A helical protein surface that mixes charged and greasy side chains poses a double problem: a binder has to cover the hydrocarbon while accommodating acids and bases right beside it. The site here, on a HEPN domain-containing protein from Sulfolobaceae, is such a surface, and the binder is a nanobody. All structures and outcomes come from computational prediction, and real binding may differ.

Target sequence: MAKWFEKSDKDKEVAYLLLDKGYYPEACFHAVMAVELRLKGVLVQTTGGIIYTHSIKRLLDEVAKIKNLQLNDKILDCANYLSLMYLGSRYPEEEIIDMDRSEGEKCVRCMETILSII

Starting nanobody: QVQLQESGGGLVQAGGSLRLSCAKSGRTLFNISMGWFRQAPGKEREFVAAIVTEVDSTNYADSVKGRFTILRDKGMNTAYLQMNSLEPEDTAVYYCAAKVVLEGAVGPETFWGQGTQVTVSS

Computed backbone of the complex, before any changes:
Amino acid sequence: MAKWFEKSDKDKEVAYLLLDKGYYPEACFHAVMAVELRLKGVLVQTTGGIIYTHSIKRLLDEVAKIKNLQLNDKILDCANYLSLMYLGSRYPEEEIIDMDRSEGEKCVRCMETILSII
Amino acid sequence: QVQLQESGGGLVQAGGSLRLSCAKSGRTLFNISMGWFRQAPGKEREFVAAIVTEVDSTNYADSVKGRFTILRDKGMNTAYLQMNSLEPEDTAVYYCAAKVVLEGAVGPETFWGQGTQVTVSS
Repeated sequence: MAKWFEKSDKDKEVAYLLLDKGYYPEACFHAVMAVELRLKGVLVQTTGGIIYTHSIKRLLDEVAKIKNLQLNDKILDCANYLSLMYLGSRYPEEEIIDMDRSEGEKCVRCMETILSII
Repeated sequence: QVQLQESGGGLVQAGGSLRLSCAKSGRTLFNISMGWFRQAPGKEREFVAAIVTEVDSTNYADSVKGRFTILRDKGMNTAYLQMNSLEPEDTAVYYCAAKVVLEGAVGPETFWGQGTQVTVSS
């Protein structure tokens, strides 16, 4: 259990370093990983079970049910954005170098937003 | 540098209301949350309320739920704490806090105000 949160924290640190250095697709990938691992860690901690999905939205919906959190449209937009960016990073047809700073920053901002409500 | 300025504290009778304000100044890459903490004499600083600025998600300590409301003002970087049905045990120094990301930072950072005294007499 502590290993899920520790791994999440390390991916978060890496995301910030890569954002600062201009590696925006890589920063986004690690931001997505940090959120996924944190959500999975919360679910393992609270339910003892593992959910085999990479969908940030599905994981967030499950955590929200357990913690009785209200998810507004802005939160869901962040979760959907991160889910989309995860799918894009899984398929090698995407040119990672084309992601600009604003997209990288949005990934980190959405990461922090989701982490702040869970 | 980020700076926070609280206002609105004072003396109020039990059952009364106060509204605290916190103005944030200084450049940030983005803002994560703003909130309020309080510290009564001889006690540790305790959480009161917070709002996640991008999405307006709020959270409250159990001891203030239903009595206190955290709000923010768009475009002003200001958070408010509306405190209703005040009780003597709400007497404390109230601190504003802002969690932000600075340009070039390796993670979020929390900044604190200097505090404002709230005294509730019975």

Numbering is sequential along each chain, rather than by an antibody scheme. At the start, the nanobody's CDR1 loop lies against target Val108, Arg109 and Glu112. CDR2 covers target Ile75, Thr113 and Ile117 and forms salt bridges with Lys74 and Arg109, while CDR3 reaches Tyr16 and Arg101. Each trial mutates the best design so far, called the reference, and is compared with it.

## Trial 1: position 32

With I32N in CDR1, predicted binding is weaker. Binder Ile32 rests against target Glu112, whereas the asparagine variant cannot be placed on the target reliably. Glutamate has a hydrocarbon stem beneath its charge, which may suit a nonpolar neighbor better than an amide. Ile32 stays.

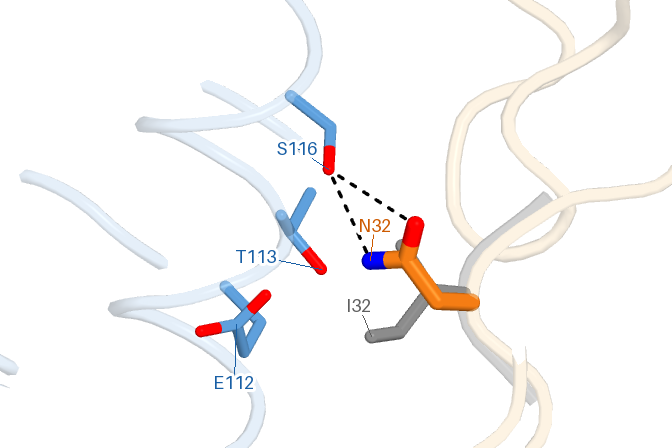
I32N near target Glu112, Thr113 and Ser116, with the old side chain in gray, the new one in orange and target residues in blue. Here and below, any dashes link polar atoms that lie close in one sampled model; a bond that most other predictions lack is treated as absent in the text.

## Trial 2: position 107

G107M in CDR3 makes a much poorer predicted binder. Binder Gly107 only grazes target Tyr16, and with methionine no dependable binding mode emerges. There may be no room for a side chain, or the loop may need glycine's backbone freedom. The reference is unchanged.

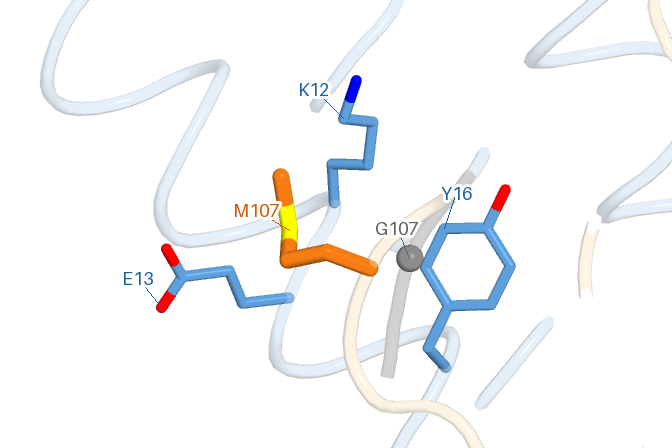
G107M beside target Lys12, Glu13 and Tyr16.

## Trial 3: position 57

Predicted affinity increases with S57Y in CDR2. Binder Ser57 hardly reaches target Ile117, but tyrosine lies against both Ile75 and Ile117, while binder Val52 gives up its contact with Ile117. The broad ring probably covers this hydrophobic patch better than a small hydroxyl can. This becomes the reference.

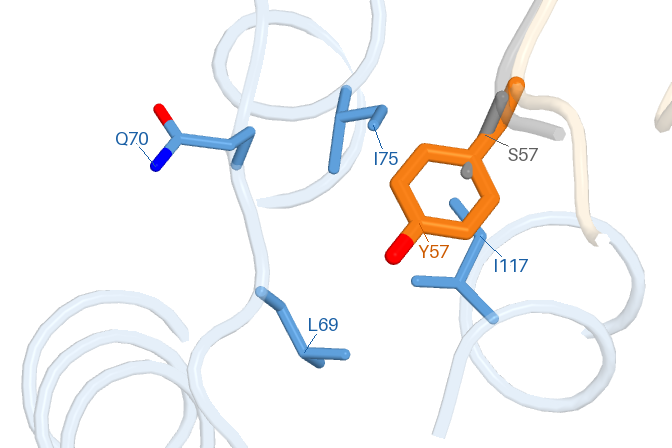
S57Y with target Leu69, Gln70, Ile75 and Ile117.

## Trial 4: position 30

The predicted effect of F30E in CDR1 is strongly negative. In the reference, binder Phe30 sits against target Glu105, Val108 and Arg109; the variant's placement is uncertain. Glutamate could in principle pair with the arginine, but it removes the ring and brings a negative charge toward Glu105, both plausible costs. Phe30 is kept.

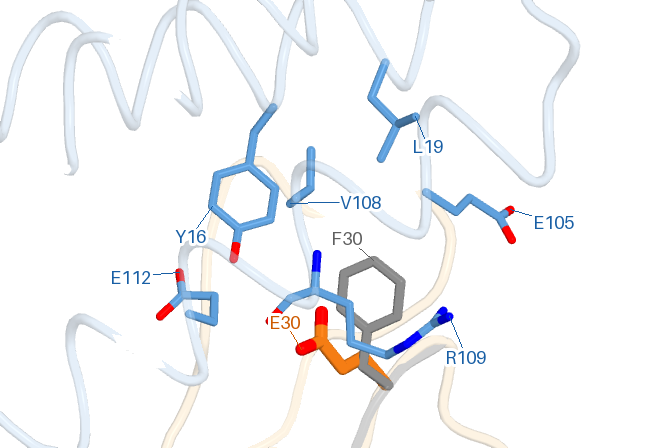
F30E, overlaid on the earlier design's pose, with target Tyr16, Leu19, Glu105, Val108, Arg109 and Glu112.

## Trial 5: position 108

P108L in CDR3 leaves predicted binding about the same. Binder Pro108 touches target Tyr16 and Glu112, and leucine retains only Glu112. Neither the proline ring nor its contact with Tyr16 appears essential. The reference keeps proline.

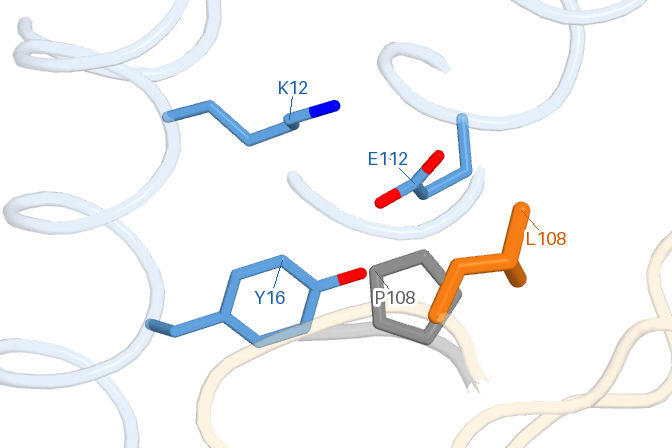
P108L near target Lys12, Tyr16 and Glu112.

## Trial 6: position 52

With V52I in CDR2, the predicted effect is neutral. Binder Val52 contacts target Ser116, and the longer isoleucine also reaches Ile117. The added contact may be worth little because binder Tyr57 already covers that residue. Valine remains.

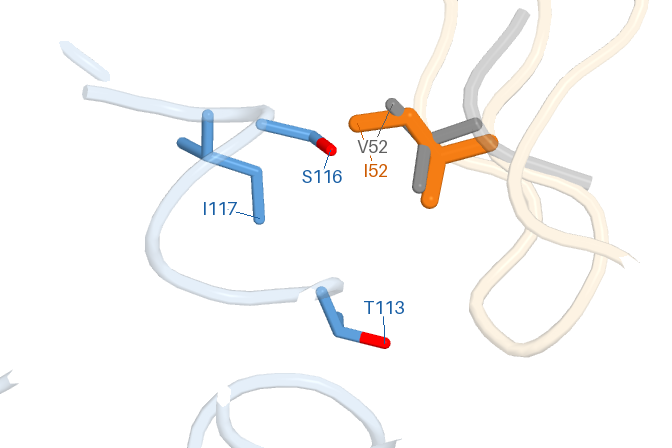
V52I beside target Thr113, Ser116 and Ile117.

## Trial 7: positions 29, 99 and 103

Combining L29Y in CDR1 with K99I and E103G in CDR3 decreases predicted affinity sharply. In the reference, binder Leu29 skims target Leu19, Arg101 and Glu105, binder Lys99 skims Ser116, and binder Glu103 forms a salt bridge with Arg101. The variant finds no convincing position on the target. Glycine cannot make that salt bridge, but the blame cannot be assigned to any one mutation. None is carried forward.

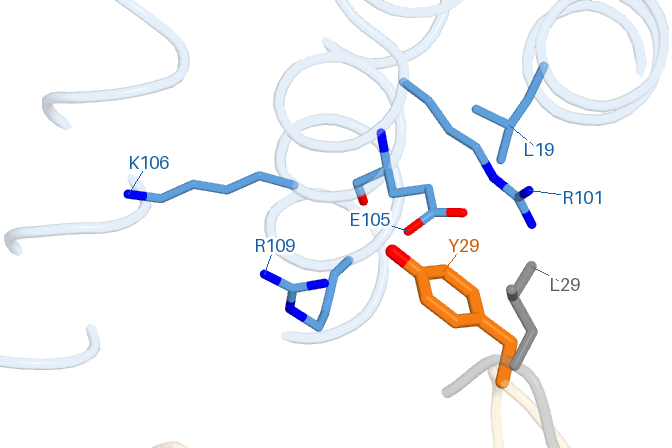
L29Y, overlaid on the earlier design's pose, with target Leu19, Arg101, Glu105, Lys106 and Arg109.

## Trial 8: position 107

Predicted binding is far weaker with G107L. Glycine's light touch on target Tyr16 gives way to an unresolved complex. Branched leucine fares like flexible methionine, suggesting that the trouble lies in adding bulk or losing glycine itself. Gly107 stays.

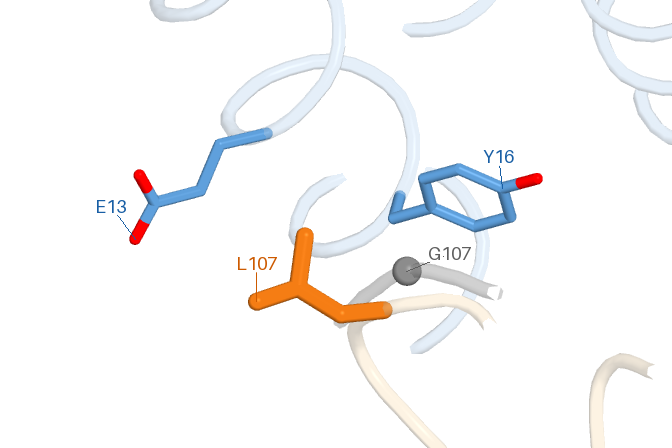
G107L next to target Glu13 and Tyr16.

## Trial 9: position 32

I32V gives a better predicted binder and becomes the reference. Both isoleucine and valine lean on target Glu112, so the contacts do not explain the gain. Taken with the asparagine result, it suggests a preference for a compact, nonpolar side chain.

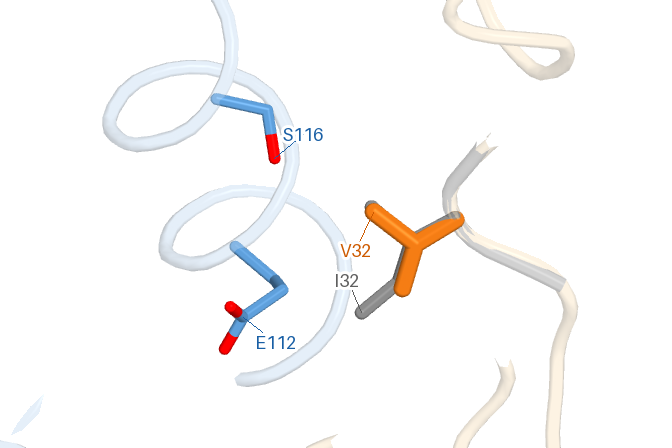
I32V with target Glu112 and Ser116.

## Trial 10: positions 32, 54 and 108

Together, V32P, E54Q and P108S have a large negative predicted effect. In the reference, binder Val32 contacts target Glu112, binder Glu54 in CDR2 lies along Arg109 and pairs with its charge, and binder Pro108 meets Tyr16 and Glu112. No reliable complex is modelled for the variant. Glutamine removes the charge pairing, and moving prolines in and out may reshape the loops, but these effects cannot be separated. The reference stands.

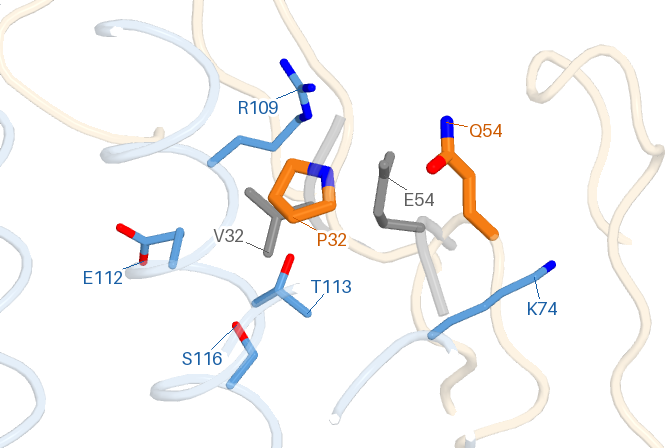
E54Q and V32P, overlaid on the earlier design's pose, with target Lys74, Arg109, Glu112, Thr113 and Ser116.

## Trial 11: positions 28, 31 and 106

With T28V and N31T in CDR1 and V106T in CDR3, predicted binding is stronger. Neither CDR1 position makes lasting contact with the target, before or after. Binder Val106 touches target Leu17, and threonine touches Tyr16 as well. Elsewhere, binder Glu54 gains contact with target Thr113, and binder Glu103 moves near the like charge of target Asp20. This trial alone cannot say which mutation helps, and all three enter the reference.

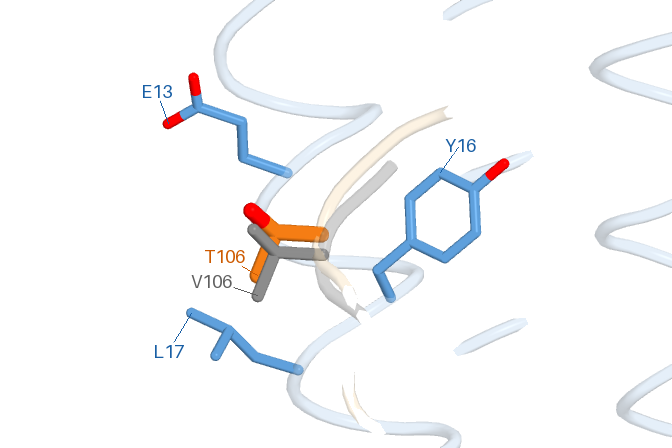
V106T beside target Glu13, Tyr16 and Leu17.

## Trial 12: position 106

The reversion T106V leaves predicted affinity essentially unchanged. Valine keeps threonine's contacts with target Tyr16 and Leu17 and adds Glu13. The hydroxyl therefore seems dispensable, and the previous gain probably comes from T28V, N31T or both, perhaps through the shape of CDR1. Thr106 remains in the reference.

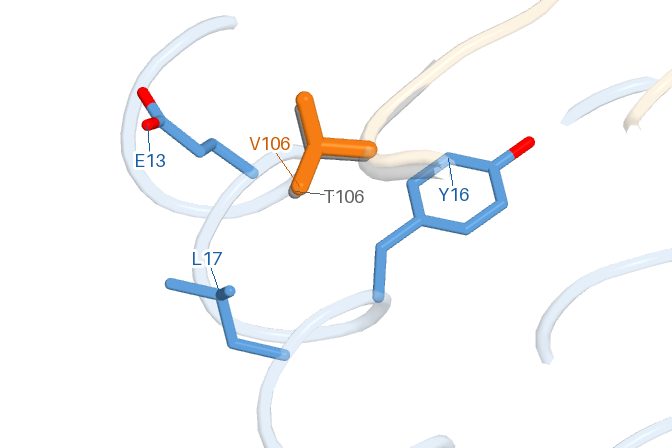
T106V with target Glu13, Tyr16 and Leu17.

## Trial 13: positions 29, 99 and 107

L29F, K99N and G107F together make a far poorer predicted binder. The original residues all make only glancing contact: binder Leu29 with target Leu19, Arg101 and Glu105, Lys99 with Ser116, and Gly107 with Tyr16. The variant has no well-defined placement. Replacing Gly107 could be enough, given the earlier trials there, although the other mutations may contribute. All are dropped.

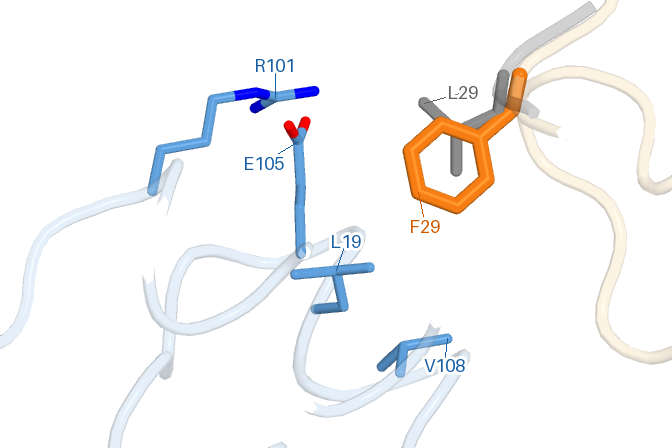
L29F near target Leu19, Arg101, Glu105 and Val108.

## Trial 14: position 30

Predicted affinity decreases greatly with F30M. Binder Phe30 spans target Val108, Arg109 and Glu112, while methionine keeps the last two and loses Val108. Binder Glu54 also loses its close packing with target Arg109 and Thr113, and binder Thr106 loses Tyr16. With both glutamate and methionine faring badly, the flat, rigid ring seems to matter beyond simple hydrophobicity, perhaps by seating the neighboring loops. Phe30 is retained.

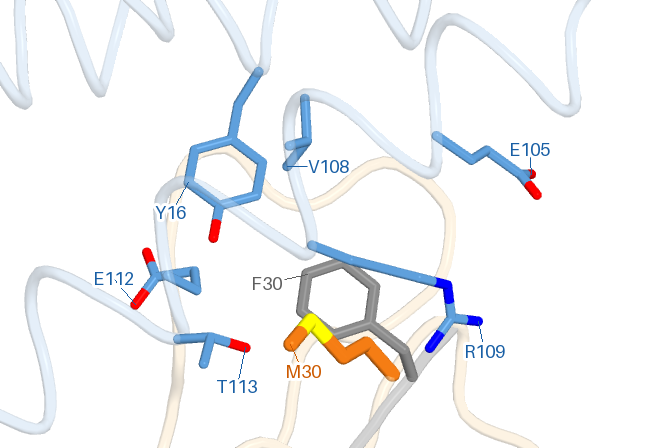
F30M among target Tyr16, Glu105, Val108, Arg109, Glu112 and Thr113.

## Trial 15: position 104

G104E in CDR3 makes predicted binding much weaker. Glycine and glutamate both just brush target Asp20, but neighboring binder Glu103 moves away from Asp20 and loses its salt bridge with target Arg101. Binder Glu54 loses target Thr113, while binder Pro108 regains Tyr16. An extra acid near Asp20, or the loss of glycine's flexibility, may displace the loop. Gly104 stays.

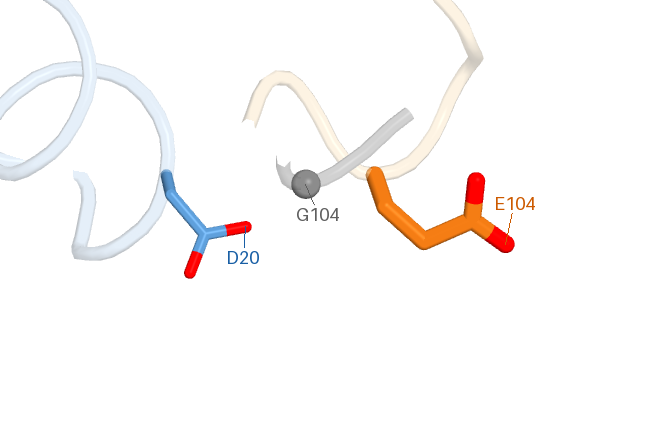
G104E beside target Asp20.

## Trial 16: positions 32, 101 and 108

For V32N, V101F and P108N combined, the predicted effect is heavily negative. In this reference, binder Val32 lightly touches target Glu112 and Ser116, binder Val101 in CDR3 rests on Tyr16, and binder Pro108 meets Glu112. The variant's binding mode is undetermined. Asparagine at 32 was already unfavorable alone, and the parts played by the larger ring at 101 and the amide at 108 are unknown. The reference is kept.

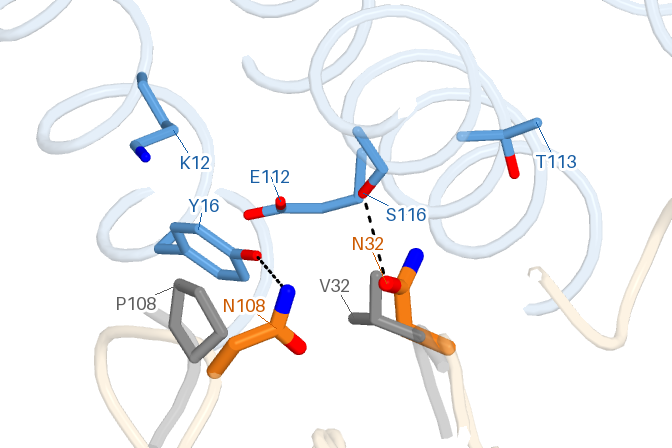
P108N and V32N with target Lys12, Tyr16, Glu112, Thr113 and Ser116.

## The final design

The best design is the reference from trial 11, carrying T28V, N31T, I32V, S57Y and V106T. Its predicted binding is much stronger than that of the starting nanobody, and its interface is modelled with moderate confidence.

Final nanobody: QVQLQESGGGLVQAGGSLRLSCAKSGRVLFTVSMGWFRQAPGKEREFVAAIVTEVDYTNYADSVKGRFTILRDKGMNTAYLQMNSLEPEDTAVYYCAAKVVLEGATGPETFWGQGTQVTVSS

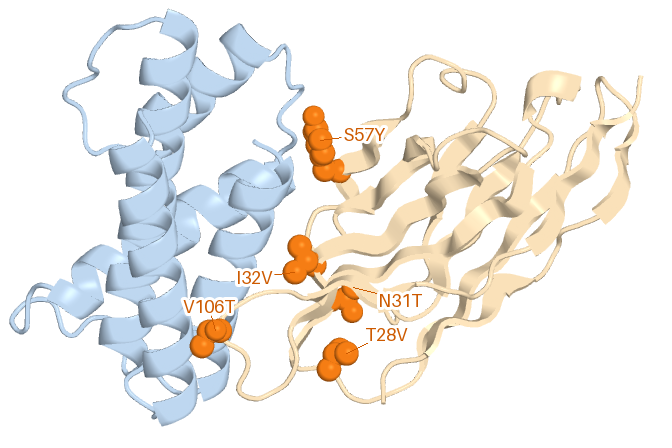
The whole final complex, with the target in pale blue, the binder in pale orange and side chains that differ from the start as orange spheres.

## What this target wants

The predictions favor aromatic rings at two binder positions: Phe30 against target Val108, Arg109 and Glu112, and Tyr57 over target Ile75 and Ile117. Compact side chains fill in around them. Valine is the best option tried at 32, valine or isoleucine serves at 52, and valine or threonine at 106 joins Val101 on the Tyr16 side. Position 108 accepts proline or leucine. Val28 and Thr31 are favored as a pair, despite lacking steady target contact.

The modelled interface also holds binder Val55 against target Lys74, Ile75 and Thr113, with a backbone hydrogen bond to Asn72. Binder acids meet target bases: Glu54 with Arg109, Asp56 with Lys74, and Glu103 with Arg101. None of these binder residues was mutated alone, so their individual value is untested.

The predictions argue against glutamate or methionine at 30, asparagine at 32, glutamate at 104 and bulky side chains at 107. The glycines at 104 and 107 are best left in place, even though they hardly meet the target.